# Exploring a minibinder for ribonuclease P

The target is ribonuclease P from Mucorineae, or possibly one domain of it: MKIPGIATERLSSIFSKQTRLMQSTDAFNVKAIYNETKDLNRVAIITGKKKIGKSAVHRNRADRRIKSALQMVYPNLKMKGYDFLFFSKPPVITIPWITLVDQVKGSMAILEKKAAKRK

The starting design is a helical minibinder of 77 residues: DELEDLFDELWFVAEHAEDIFDVAKDHQEEIARYFVKIIKRVLSNSGFSDEQKKIANDFRAYLEKKFGKDIVKELAQ

The two are predicted to dock like this:
Amino acid sequence: MKIPGIATERLSSIFSKQTRLMQSTDAFNVKAIYNETKDLNRVAIITGKKKIGKSAVHRNRADRRIKSALQMVYPNLKMKGYDFLFFSKPPVITIPWITLVDQVKGSMAILEKKAAKRK
Amino acid sequence: DELEDLFDELWFVAEHAEDIFDVAKDHQEEIARYFVKIIKRVLSNSGFSDEQKKIANDFRAYLEKKFGKDIVKELAQ
Repeated sequence: MKIPGIATERLSSIFSKQTRLMQSTDAFNVKAIYNETKDLNRVAIITGKKKIGKSAVHRNRADRRIKSALQMVYPNLKMKGYDFLFFSKPPVITIPWITLVDQVKGSMAILEKKAAKRK
Repeated sequence: DELEDLFDELWFVAEHAEDIFDVAKDHQEEIARYFVKIIKRVLSNSGFSDEQKKIANDFRAYLEKKFGKDIVKELAQ
């Protein structure tokens, strides 16, 4: 199952929304924002030059590793209707694959628990 | 709680502001005005510590340097 990206024109609106659904890991920070569809999950991966550096090879690796790890975890995710914003940190490039998958799995589980809390 | 949630948002946006502005280049002032609202909510609430308010003021200084004094003028109160 493939999680769709967030359209660029939509990102500015999403960046201006507060949420309690956030988590930090060594490899990334992530926040989840309930979206207008109330059904479809979408993802954006923000890999900035300041944190990762100017190397496009390194930034592409960071993007691919997070996206691939999320795709591994996604079939078990029960959240619906959320925009997920992942912000890359330098360790995302170098940590073991299994560690990255575990960090994505763990952070999604915490977000899911927080989202299930009503009101 | 609500104070914890607000400070977590301040921390998150302060941590990632440069990357957010790089991605949303055509909307930087709109987003910066949202960040100013977060700063104002922290600075105006006595429930936040001096350390938390220092973080808010440091972010204010960053925004002022990047966008000029007009963007942060409502915080002068």

The site combines nonpolar target residues, including F15, M22 and F87, with polar Q18 and N29 and the lysines K31, K49, K50 and K51. The binder meets it with helix 1, the following loop and helix 2. Nothing here comes from a binding experiment: every structure and outcome is computed.

## 1. Position 11

What happens when we change W to R at position 11, in the binder's first helix?

Result: Predicted binding is weaker than for the starting design, which we keep. W11 only grazes target S24 and N29, and arginine finds no lasting partner. Binder E15 gains a hydrogen bond to target N29, but binder D8 and F12 lose contact with target M22 and V30, respectively. The aromatic ring may help position its neighbors.

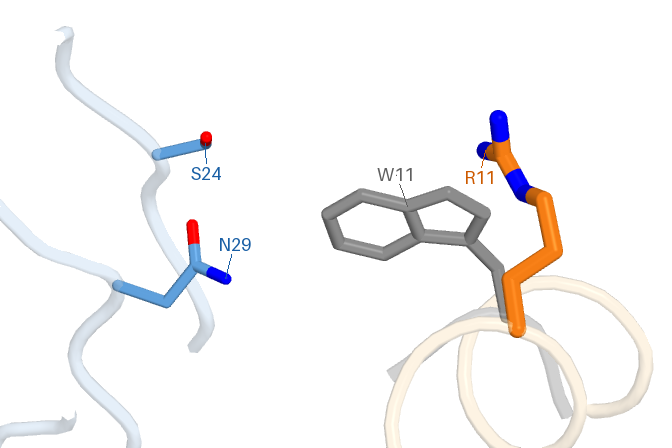
W to R at position 11 near target S24 and N29, with the old side chain gray, the new one orange and target residues blue. These views use one predicted model apiece and draw its polar contacts as dashes; only those that persist from model to model count as bonds in the text.

## 2. Position 38

How much does it matter if we change I to V at position 38, in helix 2?

Result: The mutant scores far below the starting design and is dropped. A faint contact with target Q18 disappears, and binder D8 leaves target M22. These changes hardly explain so large an effect; the missing carbon may matter for packing within the binder.

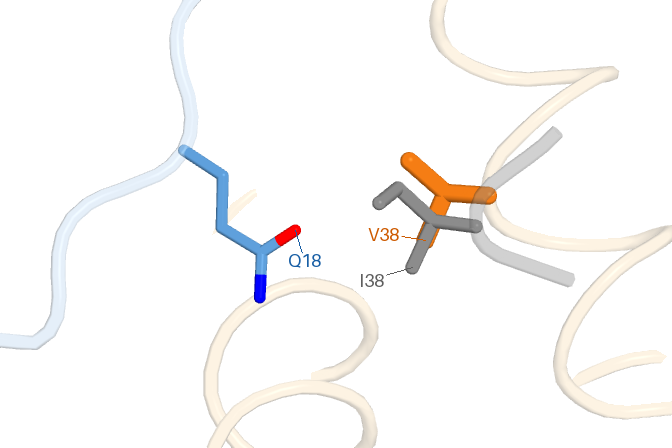
I to V at position 38, beside target Q18.

## 3. Positions 12 and 34

What follows from combining F to I at position 12 with Y to F at position 34?

Result: The pair is predicted to be harmful, so the starting design stays. Isoleucine retains the ring's contacts with target M22, N29 and F87 but misses V30 and K31. Binder F34 rests against target Q18, where tyrosine made a hydrogen bond to the backbone. Elsewhere, binder E2 gains a salt bridge to target R20, while binder E15 loses its backbone hydrogen bond to target K51. This mutant cannot separate the two replacements.

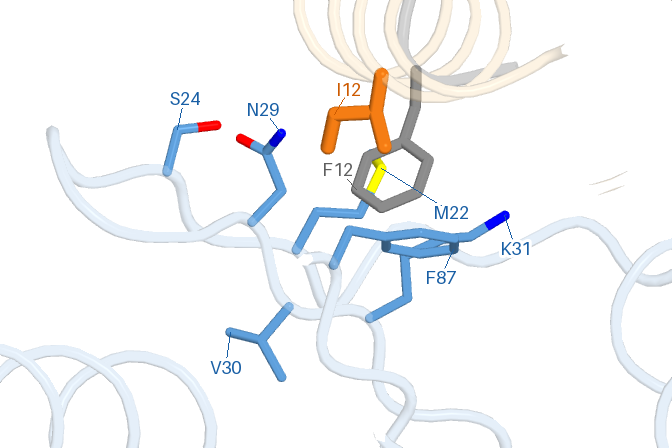
F to I at position 12, among target M22, N29, V30, K31 and F87.

## 4. Positions 13 and 22

Suppose helix 1 takes V to D at position 13 and D to E at position 22. What would you expect?

Result: Predicted binding is stronger, and both replacements enter the best design so far. V13 has no regular target partner, whereas D13 forms a salt bridge with target K31. The longer E22 just reaches target G48 and K49. Binder E9 also gains a hydrogen bond to the backbone of target T19, although binder D5 loses its salt bridge to target R20. The new charge pairing is a plausible cause, but neither replacement is tested alone.

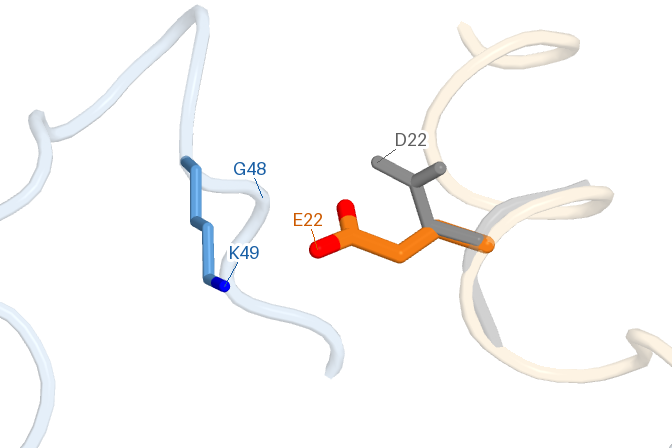
D to E at position 22, near target G48 and K49.

## 5. Positions 15 and 19

How does the complex respond to E to D at position 15 with D to P at position 19?

Result: The pair is predicted to destabilize the complex greatly and is discarded. D15 keeps the backbone hydrogen bond to target K51 and adds a salt bridge to it. P19 still lies against target G48 but gives up aspartate's salt bridge to K51. Proline lacks the backbone NH that helps hold a helix together, so it may strain helix 1, though D15 could contribute too.

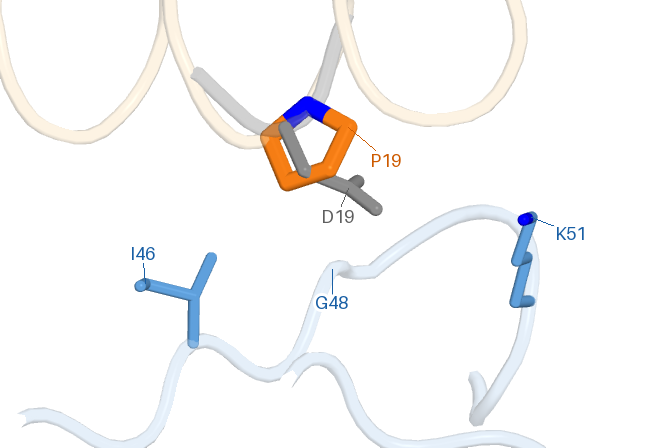
D to P at position 19, with target I46, G48 and K51.

## 6. Position 20

What does I to Y at position 20 do, opposite the target's aromatic rings?

Result: This mutant is predicted to bind much more weakly than the best design so far, so I20 stays. Both side chains contact target F15 and F87, and tyrosine even adds a hydrogen bond to target K31. The contacts do not explain the drop. Perhaps the larger ring fits awkwardly, or burying its hydroxyl costs more than the bond repays.

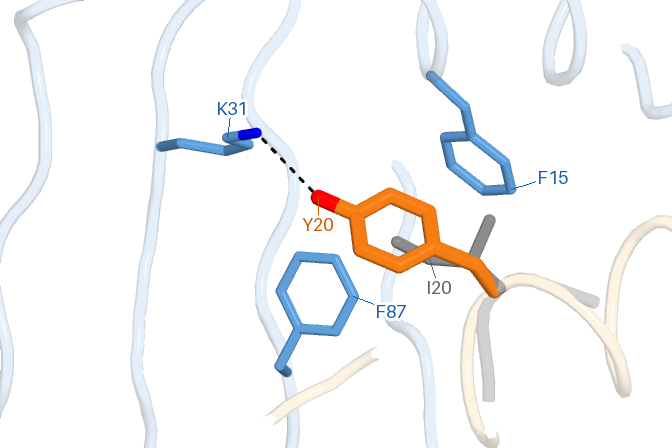
I to Y at position 20, with target F15, K31 and F87.

## 7. Positions 23 and 48

What if we pair V to G at position 23 with F to Y at position 48?

Result: Predicted binding is far weaker, and neither replacement is kept. Valine sits against target F15 and I46, while glycine only brushes F15. Binder position 48, in a loop, has no persistent target contact with either ring. Lost nonpolar packing and glycine's flexibility are likely costs, but an effect of Y48 on the binder's fold remains possible.

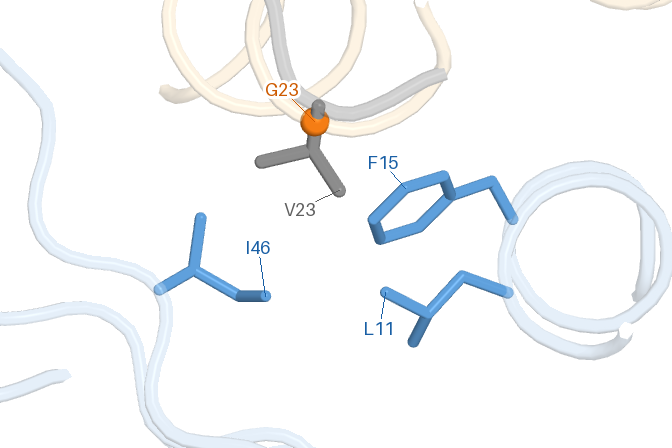
V to G at position 23, near target L11, F15 and I46.

## 8. Position 23

And what about V to W at position 23?

Result: The replacement is predicted to be harmless but brings no clear gain, so V23 remains. Tryptophan keeps target F15 and I46 and extends to L11, A44 and L85. Meanwhile binder A24 loses target F15, and binder H27 and I31 lose target S12, with H27 turning to target T8 and L11. The gains and losses may cancel.

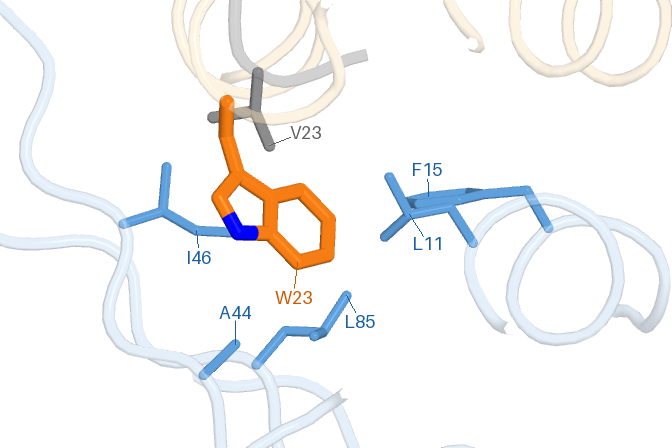
V to W at position 23, among target L11, F15, A44, I46 and L85.

## 9. Positions 9 and 22

Where do E to K at position 9 and E to Q at position 22 take us?

Result: The mutant scores far below the best design so far and is set aside. Beforehand, E9 contacts target Q18, hydrogen bonds to the T19 backbone and pairs with K31, while binder E22 skims target G48 and K49. The mutant cannot be placed reliably on the target, so its contacts are unknown. Removing two acids and adding a lysine probably spoils the attraction to this positive surface.

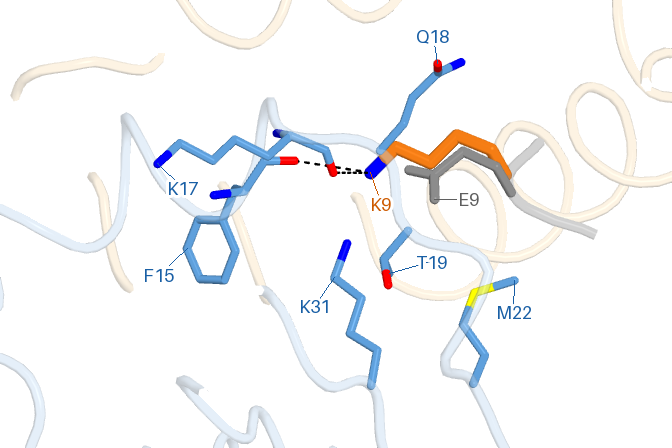
E to K at position 9, with target Q18, T19, M22 and K31.

## 10. Position 16

How does helix 1 fare with H to I at position 16?

Result: The replacement is predicted to destabilize the complex, and we keep H16. Isoleucine still touches target N29 and F87 but cannot make histidine's hydrogen bond to N29. Despite new salt bridges elsewhere, hydrogen bonds also vanish between binder E9 and target T19, and from binder Y34 and R41 to target Q18. Histidine's shape and polarity may help seat the whole binder.

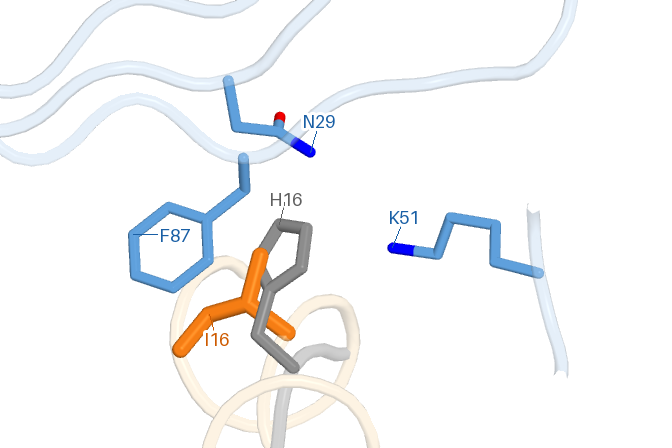
H to I at position 16, beside target N29, K51 and F87.

## 11. Positions 11 and 12

What do you predict for W to Y at position 11 together with F to I at position 12?

Result: Predicted binding is about unchanged, and the pair is not adopted. Y11 loses tryptophan's light touch on target S24 and N29, and I12 again misses target V30 and K31. Some binder bonds to target K51 disappear as others form to R20 and N29, perhaps in compensation. In this setting, at least, F12 is replaceable.

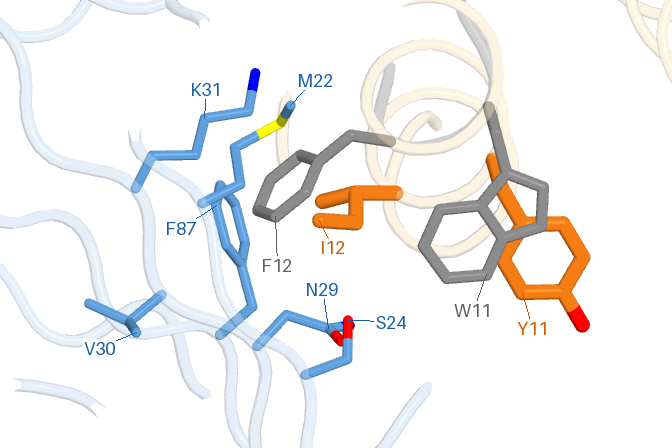
F to I at position 12 and W to Y at position 11, with target M22, S24, N29, V30, K31 and F87.

## 12. Position 34

What does Y to F at position 34 do by itself?

Result: The mutant is predicted to bind more tightly and becomes the best design so far. Here tyrosine contacts target S16 and hydrogen bonds to the Q18 backbone; phenylalanine lies along S16, K17 and Q18. Binder E9 also gains contact with target M22. Broader packing apparently outweighs the lost bond. This casts suspicion on I12 in mutant 3, although the surrounding sequence differs.

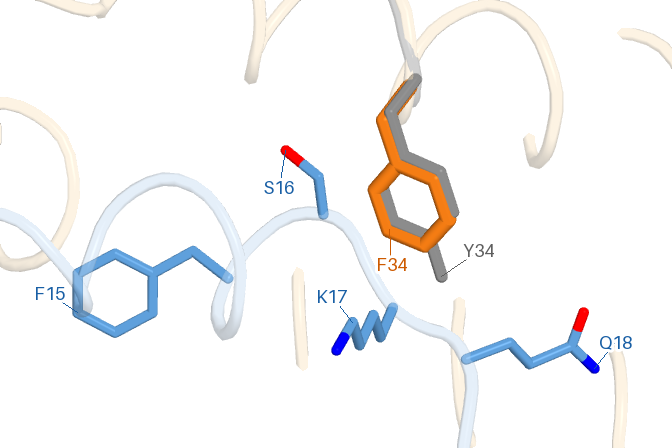
Y to F at position 34, alongside target F15, S16, K17 and Q18.

## 13. Position 18

What is the effect of E to L at position 18, facing a target lysine?

Result: The replacement is predicted to be harmful and is not retained. Glutamate both leans on target K50 and forms a salt bridge with it, whereas leucine scarcely reaches it. Binder E22 gains a hydrogen bond to the backbone of target K49, evidently too little to compensate. An acid seems to suit this spot better than a nonpolar group.

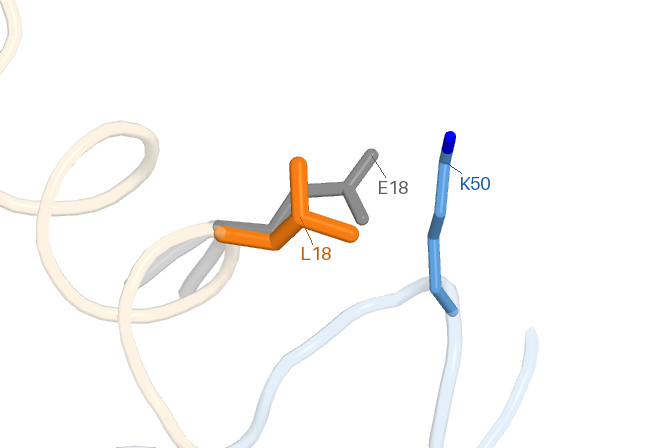
E to L at position 18, next to target K50.

## 14. Position 16

How does H to N at position 16 compare with the best design so far?

Result: It scores below that design, so histidine stays. Asparagine preserves the hydrogen bond to target N29 and the contacts with N29 and F87, and adds a bond to K51. However, binder E18 loses its salt bridge to target K50, and binder E9 and D19 leave target M22 and G48, respectively. Since isoleucine also falls short, the site may favor histidine's combination of a flat ring and hydrogen bonding.

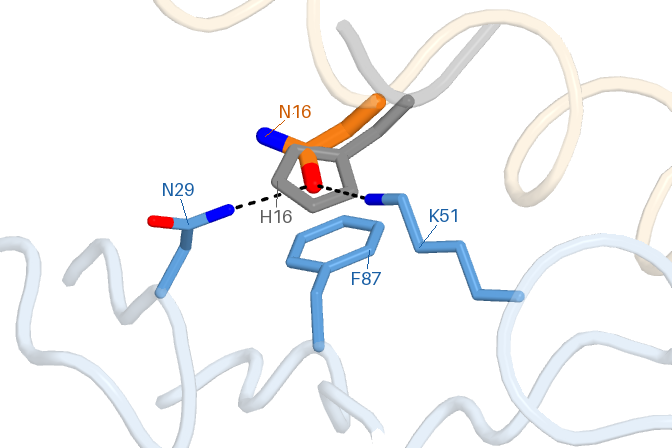
H to N at position 16, with target N29, K51 and F87.

## 15. Positions 18 and 67

What comes of E to D at position 18 plus F to L at position 67?

Result: The pair is predicted to stabilize the complex, and both are carried forward. D18 keeps its charge and its contact with target K50 but loses the salt bridge, so that bridge appears dispensable. Binder E22 hydrogen bonds to the target K49 backbone, as it also does in mutant 13. Binder position 67, in helix 3, has no steady target partner before or after. The contacts leave the gain unexplained, and either replacement could be responsible.

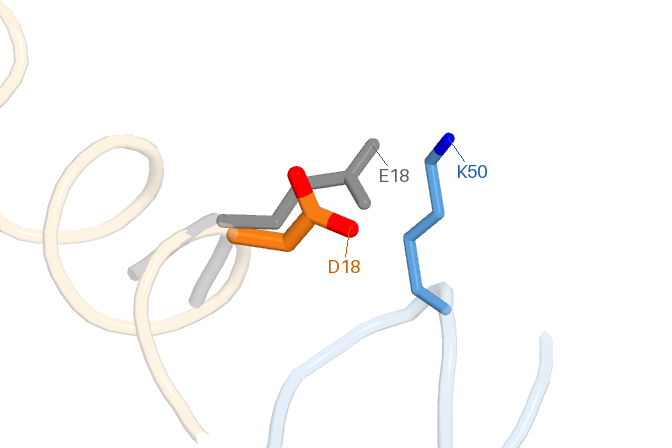
E to D at position 18, beside target K50.

## 16. Position 60

What happens with R to L at position 60, in helix 3?

Result: The mutant scores about level with the best design so far, and R60 is retained. Neither side chain engages the target consistently, which fits the lack of change.

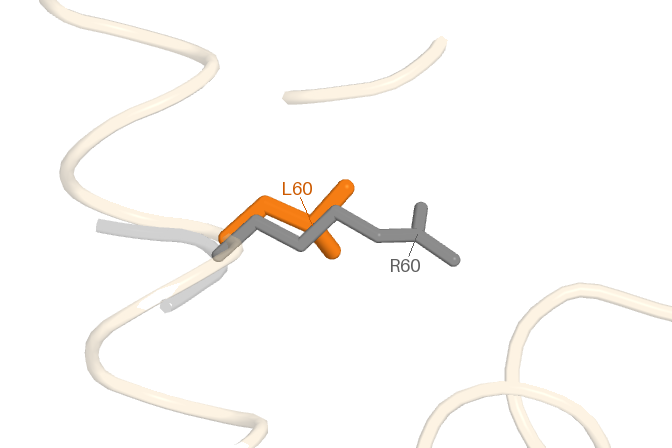
R to L at position 60, with no target residue near enough to draw.

## What does this target want?

The overall best design scores far above the start and carries the new residues D13, D18, E22, F34 and L67: DELEDLFDELWFDAEHADDIFEVAKDHQEEIARFFVKIIKRVLSNSGFSDEQKKIANDFRAYLEKKLGKDIVKELAQ

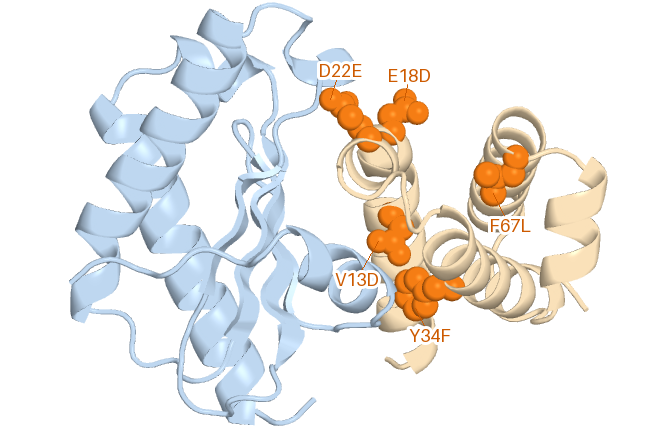
The final complex, with the target pale blue, the binder pale orange and side chains that differ from the start as orange spheres.

The final interface is modelled with confidence, and the predictions favor an acidic first helix facing the target's lysines. Binder E9 and D13 pair with target K31, binder E15 and D19 engage target K51, and binder D18 and E22 lie against target K50 and K49.

They also favor nonpolar cover for target F15, M22 and F87, supplied by binder F12, I20, V23, A24 and I31. Position 23 tolerates tryptophan without benefit, and position 12 tolerates isoleucine alongside Y11. Among the residues tried, histidine is preferred at position 16, against target N29 and F87, and phenylalanine at position 34, along target S16 to Q18.

The predictions argue against R11, I16, N16, L18, Y20 and V38 in the binder. Paired replacements also suggest avoiding proline or glycine within helix 1 and preserving its negative charge. An added hydrogen bond does not guarantee stronger predicted binding, and a binder residue that hardly meets the target, such as I38, can still matter greatly.